Side-chain replacements in a nanobody against an SCP2 domain-containing protein

The target was an SCP2 domain-containing protein: MATIEECRAALEKLSDNMQHAEGDVRTAAALDRSVSCHITDLDVTFAGRLQGGRIHVHDTIQGPPSEKAQIRLAMTGDDLVALVGGELHFAKAWGSGRVKLHAGVRDLLVLRKLL

The starting nanobody was: QVQLVESGGGLVQPGGSLRLSCVDSRSTGIPLMMNWYRQAPGKERELVAALVLDGRRDYADSVKGRFTISRDNAKNTVYLQMRDLKPEDTAVYYCNLWIASRGGEDPWGQGTQVTVSS

Co-folded model of the target and the binder:
């Protein structure tokens, strides 16, 4: 079971991966959104901002998200680590219900390019 | 090679209706998003309609109220029902799917031509 520190490190790596993604960086830079990631087995929430293709975590909250972020993710800590490590593909995880994602419809079109 | 096959286009009078279909011939996963785009001569491809796995739909302002995106999971088919067609709707229409079992975007198909002319 992943720890809070492993989850925090995974989010930093996800942010780094997004910065090094090939393709149209202008599309990635277009999103400026509040984000939250609820780690369901640890029951903690990382709250932050997606801006310029980078995730900036500004708060760690006990329990589920206290505010409704524009982009909301939920998954176990192990699933977060697996996604970042490339062992779990985002589309498969979302389609199977392992990862929950809520975002605006137009934002999903951009997010598919980052993930 | 995975290809999306669009069909249902044609020549129609203003005010007419058409229903476009999109079939993924190698359907191997659940579509997370299903989208219709169109490209008129000399213009960039633009989003016309989107359907998310959770049931939400979104439309370009120019087609809202006239076009409806839907799907038939049993047939692995995505539809675009177009009503009250206008000359401005003339374009090649393409579907695009984000499939749970595949990463990245699928290649574009050849599309289906819609021509609205009196």

Residues are numbered sequentially along each chain, not by an antibody scheme. All structures and binding outcomes here were computed, and none was measured.

The site was mostly helical. On one target helix, Ala91 and Trp94 lay against the binder's Leu32 and Trp98, with Trp98 also reaching target Phe90 and Arg112. On another, Val105, Leu108 and Leu109 formed a hydrophobic patch shared among binder Met33, Val52 and the framework residue Leu47. Among the polar contacts, binder Arg56 hydrogen-bonded to the backbone of target Ala103, binder Asp58 made a salt bridge with target Arg106, and binder Asn96 hydrogen-bonded to target Arg112. Each trial began from the best design so far, the parent.

Bearing G29F in CDR1 and R57T in CDR2, the binder in trial 1 was predicted to bind about as strongly as the parent. Position 29 made no lasting contact either way, and Thr57 only grazed target Val105. Binder Asp58 settled against target Arg106 and binder Asp106 gained a salt bridge to target Arg112, without evident benefit. The parent stayed.

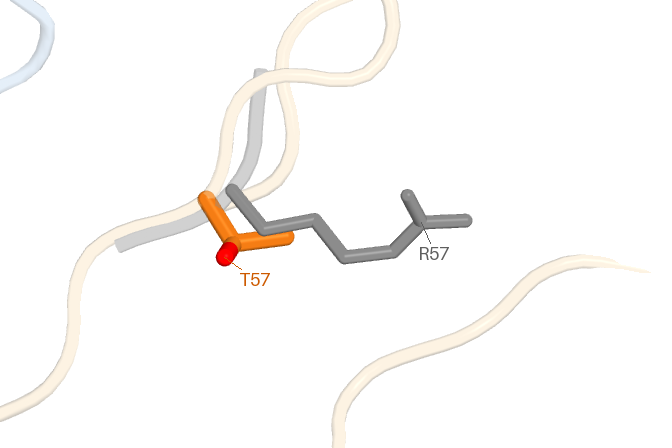
R57T, with the old side chain gray and the new one orange; target residues, blue in other close-ups, are too distant to appear. These views use one predicted model apiece and draw its polar contacts as dashes; the text follows the consensus of the predictions, so the two can differ.

In trial 2, there was reason to expect that G103W in CDR3 made binding neither stronger nor weaker. The glycine had brushed target His89, whereas the tryptophan rested on both His89 and Leu115. Binder Val52 meanwhile lost its contact with target Trp94, which may have offset the gain. The replacement was not kept.

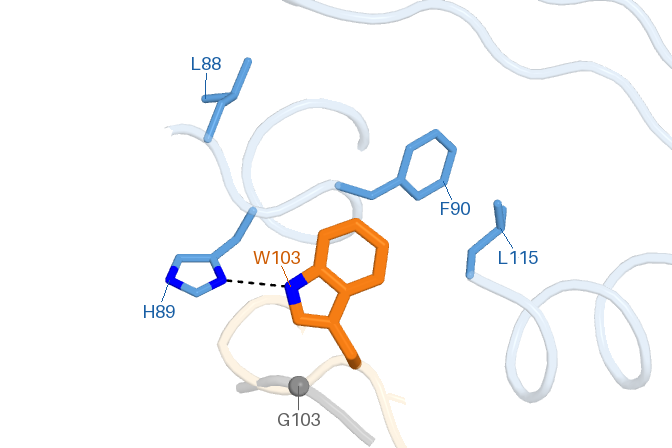
G103W beside target Leu88, His89, Phe90 and Leu115.

Predicted affinity after V52F and R56H in CDR2 and I99M in CDR3, in trial 3, was greatly reduced. In the parent, Val52 had fitted against target Trp94, Val105 and Leu108, Arg56 had held the target backbone, and Ile99 had skimmed target Ala91. The variant could not be placed reliably and was dropped. Crowding at position 52 was plausible, but this trial could not separate the replacements.

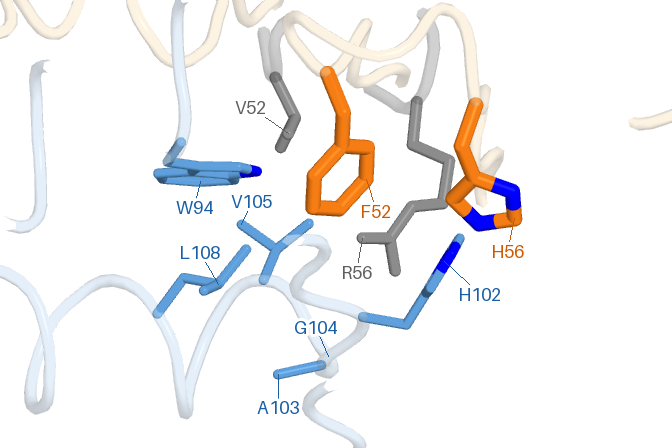
V52F and R56H with target Trp94, His102 to Val105, and Leu108.

With M33K in CDR1 and S101Q and G103H in CDR3, the binder in trial 4 was predicted to bind far less strongly. It had no dependable pose and was set aside. Binder Ser101 and Gly103 had made little or no contact, while Met33 had lain against target Leu108 and Leu109. Burying a lysine's charge among leucines would be costly, although that replacement was not tested alone.

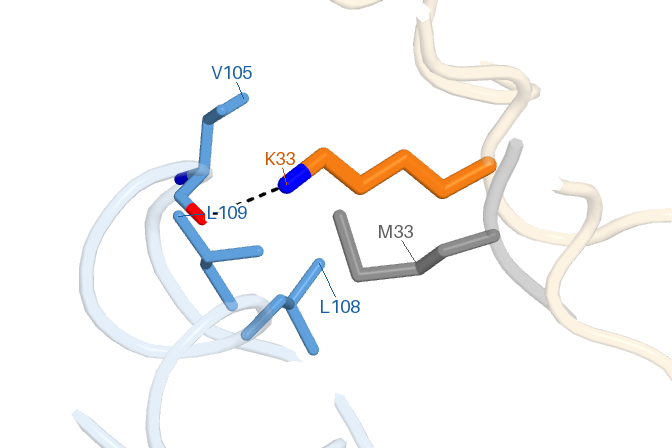
M33K with target Val105, Leu108 and Leu109.

Trial 5 combined L32A, R56F and L97Y, one in each CDR, and gave reason to expect much weaker binding. Alanine would cover less of target Ala91 and Trp94 than leucine had, and phenylalanine could not supply the arginine's hydrogen bond. Binder Leu97 had bonded to target Arg112 through its backbone, which a bulkier side chain might displace. With no trustworthy pose, these remained guesses, and the parent stood.

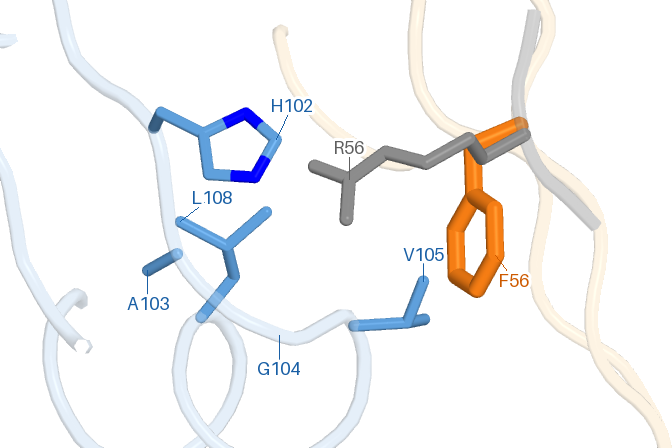
R56F, overlaid on the parent's pose, with target His102 to Val105 and Leu108.

In trial 6, modelled affinity after L32H, N96P and G103Y was about unchanged. The pose shifted, and binder His32 lay against target Trp94 and Gly95, hydrogen-bonding to the Trp94 backbone. Binder Pro96 gave up the bond to target Arg112, while Tyr103 leaned on target His89 and bonded to the backbone of target Leu115. Binder Met33 and Asn35 gained packing and Val52 lost some. Gains and losses seemingly balanced, and nothing was carried forward.

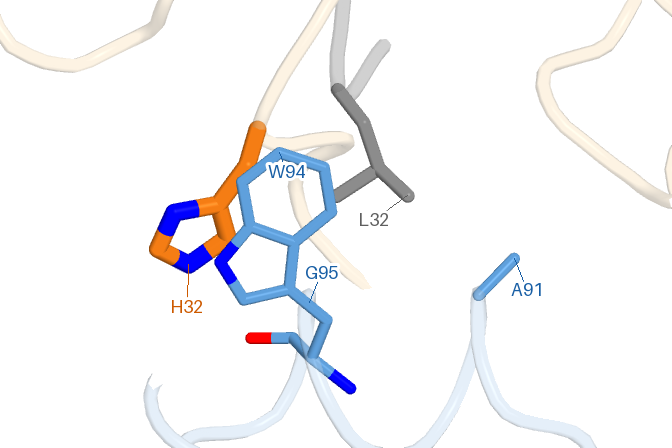
L32H with target Ala91, Trp94 and Gly95.

Bearing M33L in CDR1 and R102E in CDR3, the binder in trial 7 was predicted to bind more strongly. Leu33 kept the methionine's contacts with target Leu108 and Leu109. Binder Arg102 had scarcely reached target His89, but the glutamate lay against His89 and Lys92 and formed a salt bridge with the lysine. The binder's Asp106 also paired with target Arg112, while its Val52 left target Trp94. The charge reversal looked the likelier cause, though the pair alone could not show it. This became the parent.

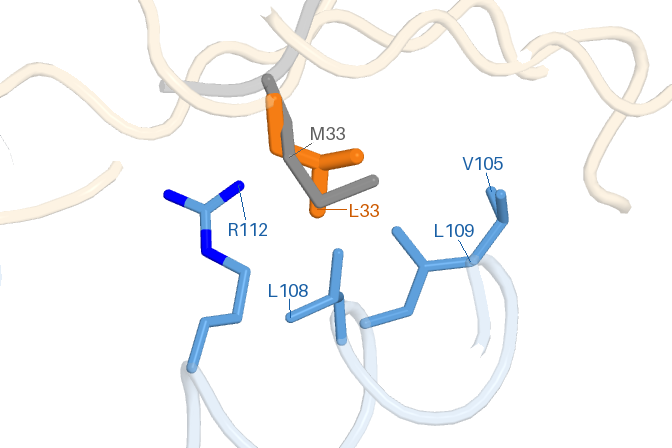
M33L with target Val105, Leu108, Leu109 and Arg112.

In trial 8, there was reason to expect that I99L in CDR3 made binding stronger. Isoleucine and leucine alike only grazed target Ala91, so the contacts did not explain the gain. Moving the side chain's branch away from the backbone may have suited the loop's conformation. The replacement was kept.

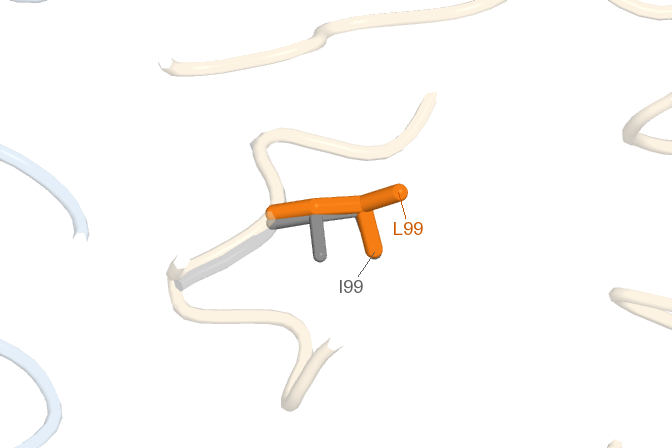
I99L, with no target residue near enough to be drawn.

Computed affinity after V52F alone, in trial 9, fell sharply. The valine had sat against target Val105 and Leu108, and with phenylalanine no reliable complex emerged. Both are hydrophobic, so the likely trouble was a lack of room for the ring. This replacement could have sufficed for the loss in trial 3, and valine stayed.

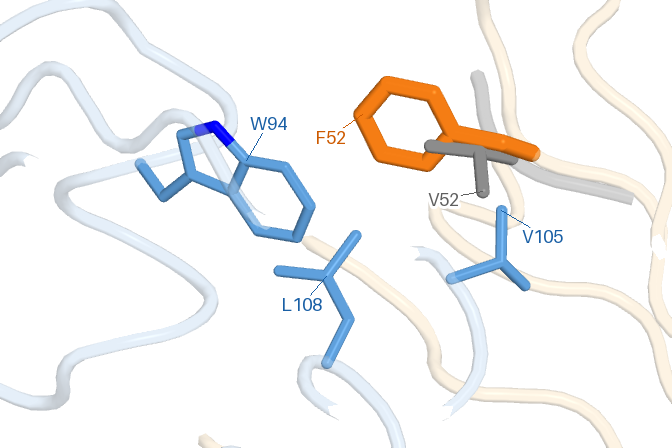
V52F with target Trp94, Val105 and Leu108.

Carrying the reversion E102R, the binder in trial 10 was predicted to bind less strongly. The glutamate's packing against target His89 and Lys92 disappeared along with its salt bridge, and the arginine found no stable partner. A positive side chain was probably ill suited to the neighborhood of target Lys92. The parent kept Glu102.

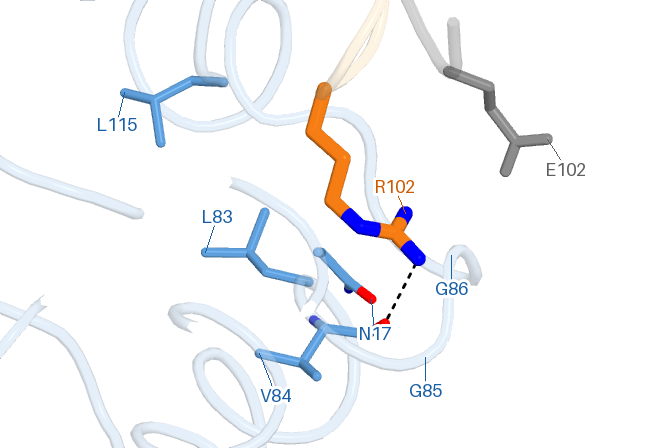
E102R, with the parent overlaid on the variant's pose, and target Asn17, Leu83 to Gly86, and Leu115.

Trial 11 made the other reversion, L33M, which was expected to leave binding neither stronger nor weaker. Either side chain covered target Leu108 and Leu109, as suits two hydrophobic residues of similar size. Together with trial 10, this pointed to R102E as the source of the gain in trial 7. Leu33 remained in the parent.

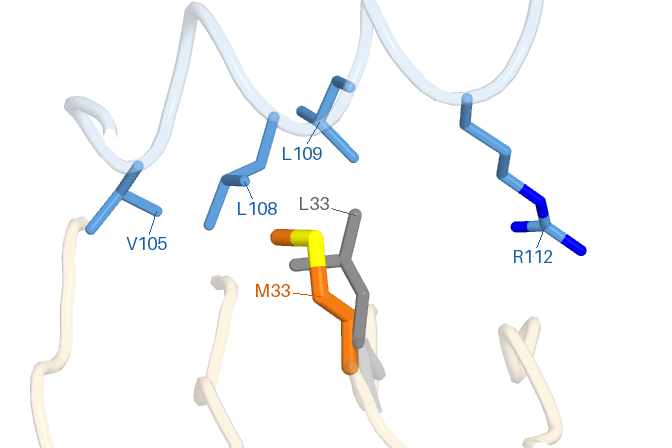
L33M with target Val105, Leu108, Leu109 and Arg112.

In trial 12, predicted affinity after A100F in CDR3 was much reduced. The alanine had lightly touched target Ala91, Lys92 and Gly95. Phenylalanine pressed against Lys92 and Gly95, with a backbone hydrogen bond to the lysine, but binder Glu102 lost its salt bridge and binder Arg56 its packing against target Val105. The ring apparently gained local contact at the expense of the wider fit, and it was not kept.

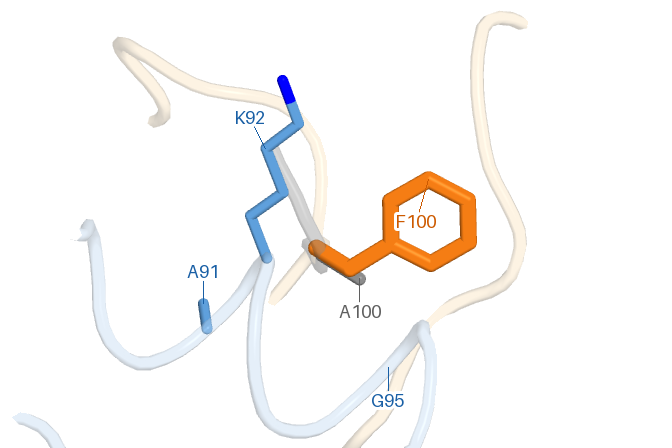
A100F with target Ala91, Lys92 and Gly95.

Bearing R56L, the binder in trial 13 was predicted to bind with about the same strength. Leucine lost the hydrogen bond to target Ala103 and only skimmed that loop. The binder's Asp58 salt bridge and some hydrophobic packing also went, but its Ala50 met target Val105, its Val52 regained target Trp94, and its Asp54 bonded to target His102. CDR2 seemed able to compensate for the missing arginine. The parent was retained.

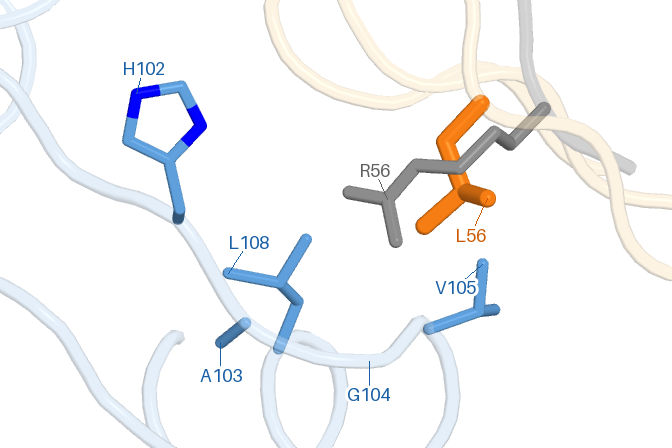
R56L with target His102 to Val105 and Leu108.

Trial 14 brought G29L and P31A in CDR1 together with L53W in CDR2, and there was reason to expect stronger binding. None of the old residues had made a lasting contact, nor did the new Leu29 or Ala31. Binder Trp53, however, lay against target Trp94 and Gly95. Its broad ring plausibly reached surface that leucine could not, though an effect of the other replacements on CDR1 shape could not be excluded. All three entered the parent.

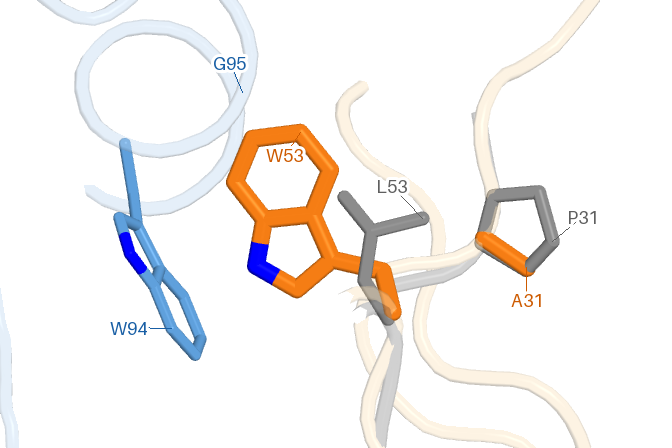
L53W and P31A with target Trp94 and Gly95.

Modelled affinity after G103Y and G104T in CDR3, in trial 15, was essentially unchanged. The glycines had brushed target His89 and Ala91 respectively, and both new residues merely brushed His89. This stretch appeared to lie at the rim, where added bulk bought little. Both glycines stayed.

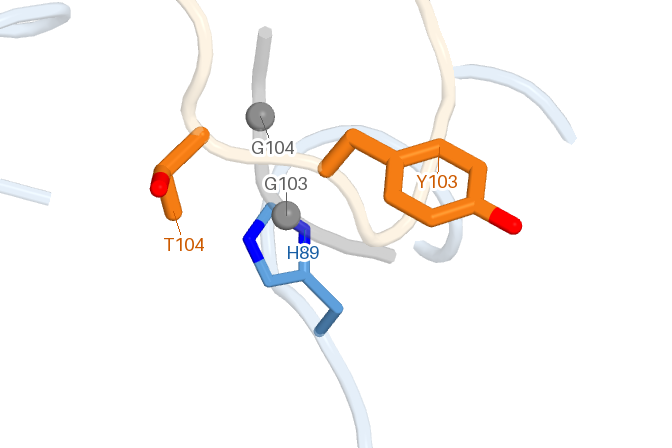
G104T and G103Y near target His89, with the parent overlaid on the variant's pose.

With R56W and A100Y, the binder in trial 16 was predicted to bind far less strongly. No convincing pose remained to compare with the arginine's hold on target Ala103 and Val105 or the alanine's light contact around target Lys92. Trial 12 made an aromatic ring at binder position 100 suspect, but the tryptophan may also have contributed. Neither was kept.

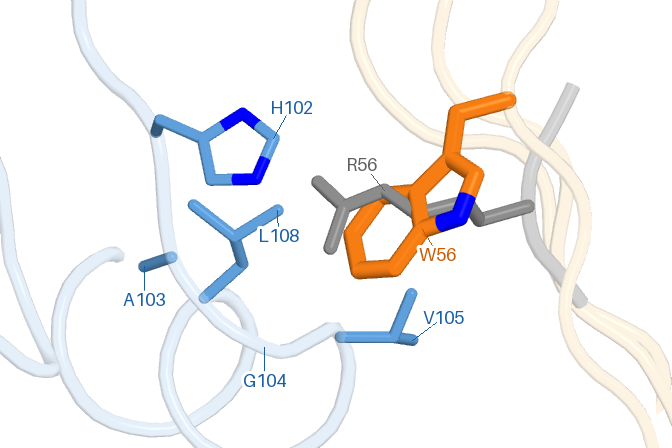
R56W with target His102 to Val105 and Leu108.

In trial 17, there was reason to expect that N96R in CDR3 made binding weaker. The asparagine's hydrogen bond to target Arg112 gave way to a positive charge close to that same arginine. Proline had lost the bond without a net penalty in trial 6, albeit alongside other replacements, so repulsion seemed the better explanation. The parent kept Asn96.

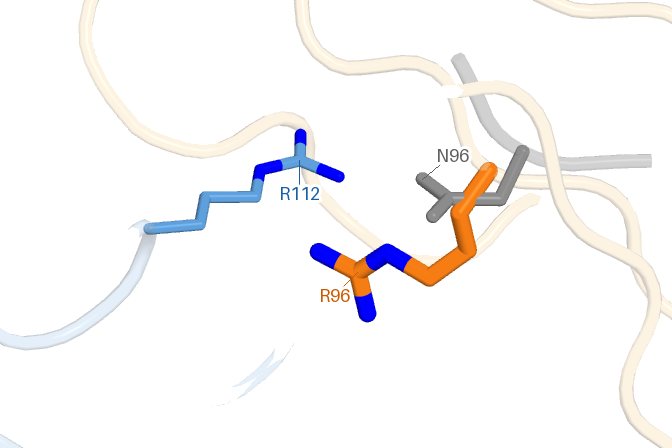
N96R with target Arg112.

Predicted affinity after R57Y and E102N, in trial 18, was about the same. Binder Tyr57 grazed target Val105, where arginine had made no lasting contact. Binder Asn102 rested on target His89 but lacked the glutamate's backbone hydrogen bond to it and the salt bridge to target Lys92. Unless the tyrosine compensated, removing arginine from position 102 may have mattered more than making the bridge. The parent stood.

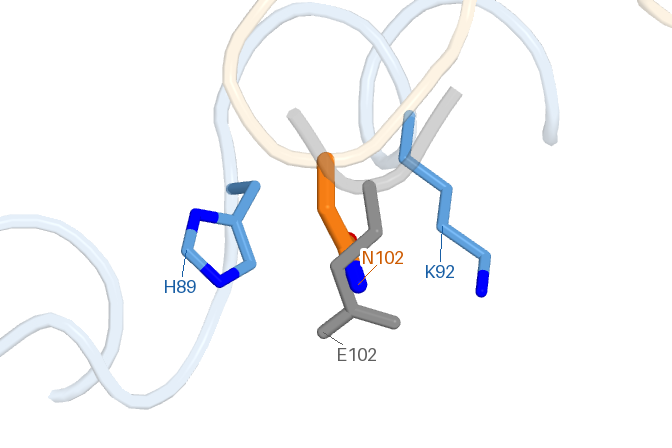
E102N with target His89 and Lys92.

The best design overall came from trial 14 and carried G29L, P31A, M33L, L53W, I99L and R102E. Its interface was confidently modelled, and it was predicted to bind far more strongly than the starting nanobody.

Its sequence was: QVQLVESGGGLVQPGGSLRLSCVDSRSTLIALLMNWYRQAPGKERELVAALVWDGRRDYADSVKGRFTISRDNAKNTVYLQMRDLKPEDTAVYYCNLWLASEGGEDPWGQGTQVTVSS

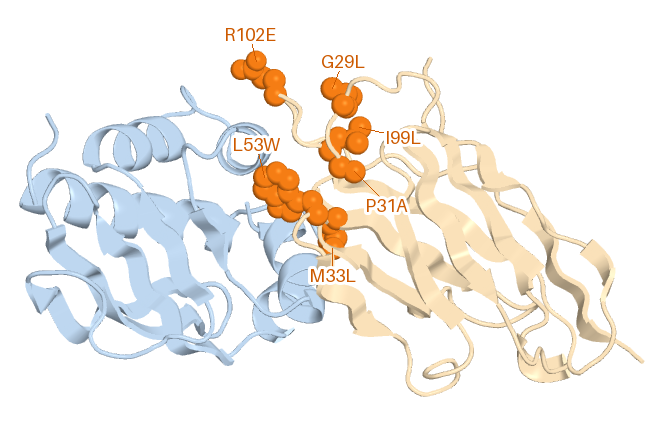
The whole final complex, with the target pale blue, the binder pale orange and the side chains that differ from the start as orange spheres.

Taken together, the predictions favored a closely fitted hydrophobic center. Binder Leu32 and Trp98 covered target Ala91 and Trp94, and Trp53, which arrived with two other replacements, extended that cover to target Gly95. Against target Val105, Leu108 and Leu109, the binder used Leu47, leucine or methionine at 33, and a compact valine at 52. Its CDR3 did best with a small residue at 100 and, for reasons the contacts did not reveal, leucine over isoleucine at 99.

Around that center, the target's Lys92, Arg106 and Arg112 were met by acidic or neutral polar binder residues: glutamate or perhaps asparagine at 102, aspartate at 58 and asparagine at 96. Binder positions 57, 103 and 104 tolerated change without gain, and 56 accepted leucine as well as arginine. The predictions argued against arginine at 96 or 102 and aromatic bulk at 52 or 100. Lysine at 33 and rings at 56 also looked worth avoiding, though they were seen only in combination with other replacements.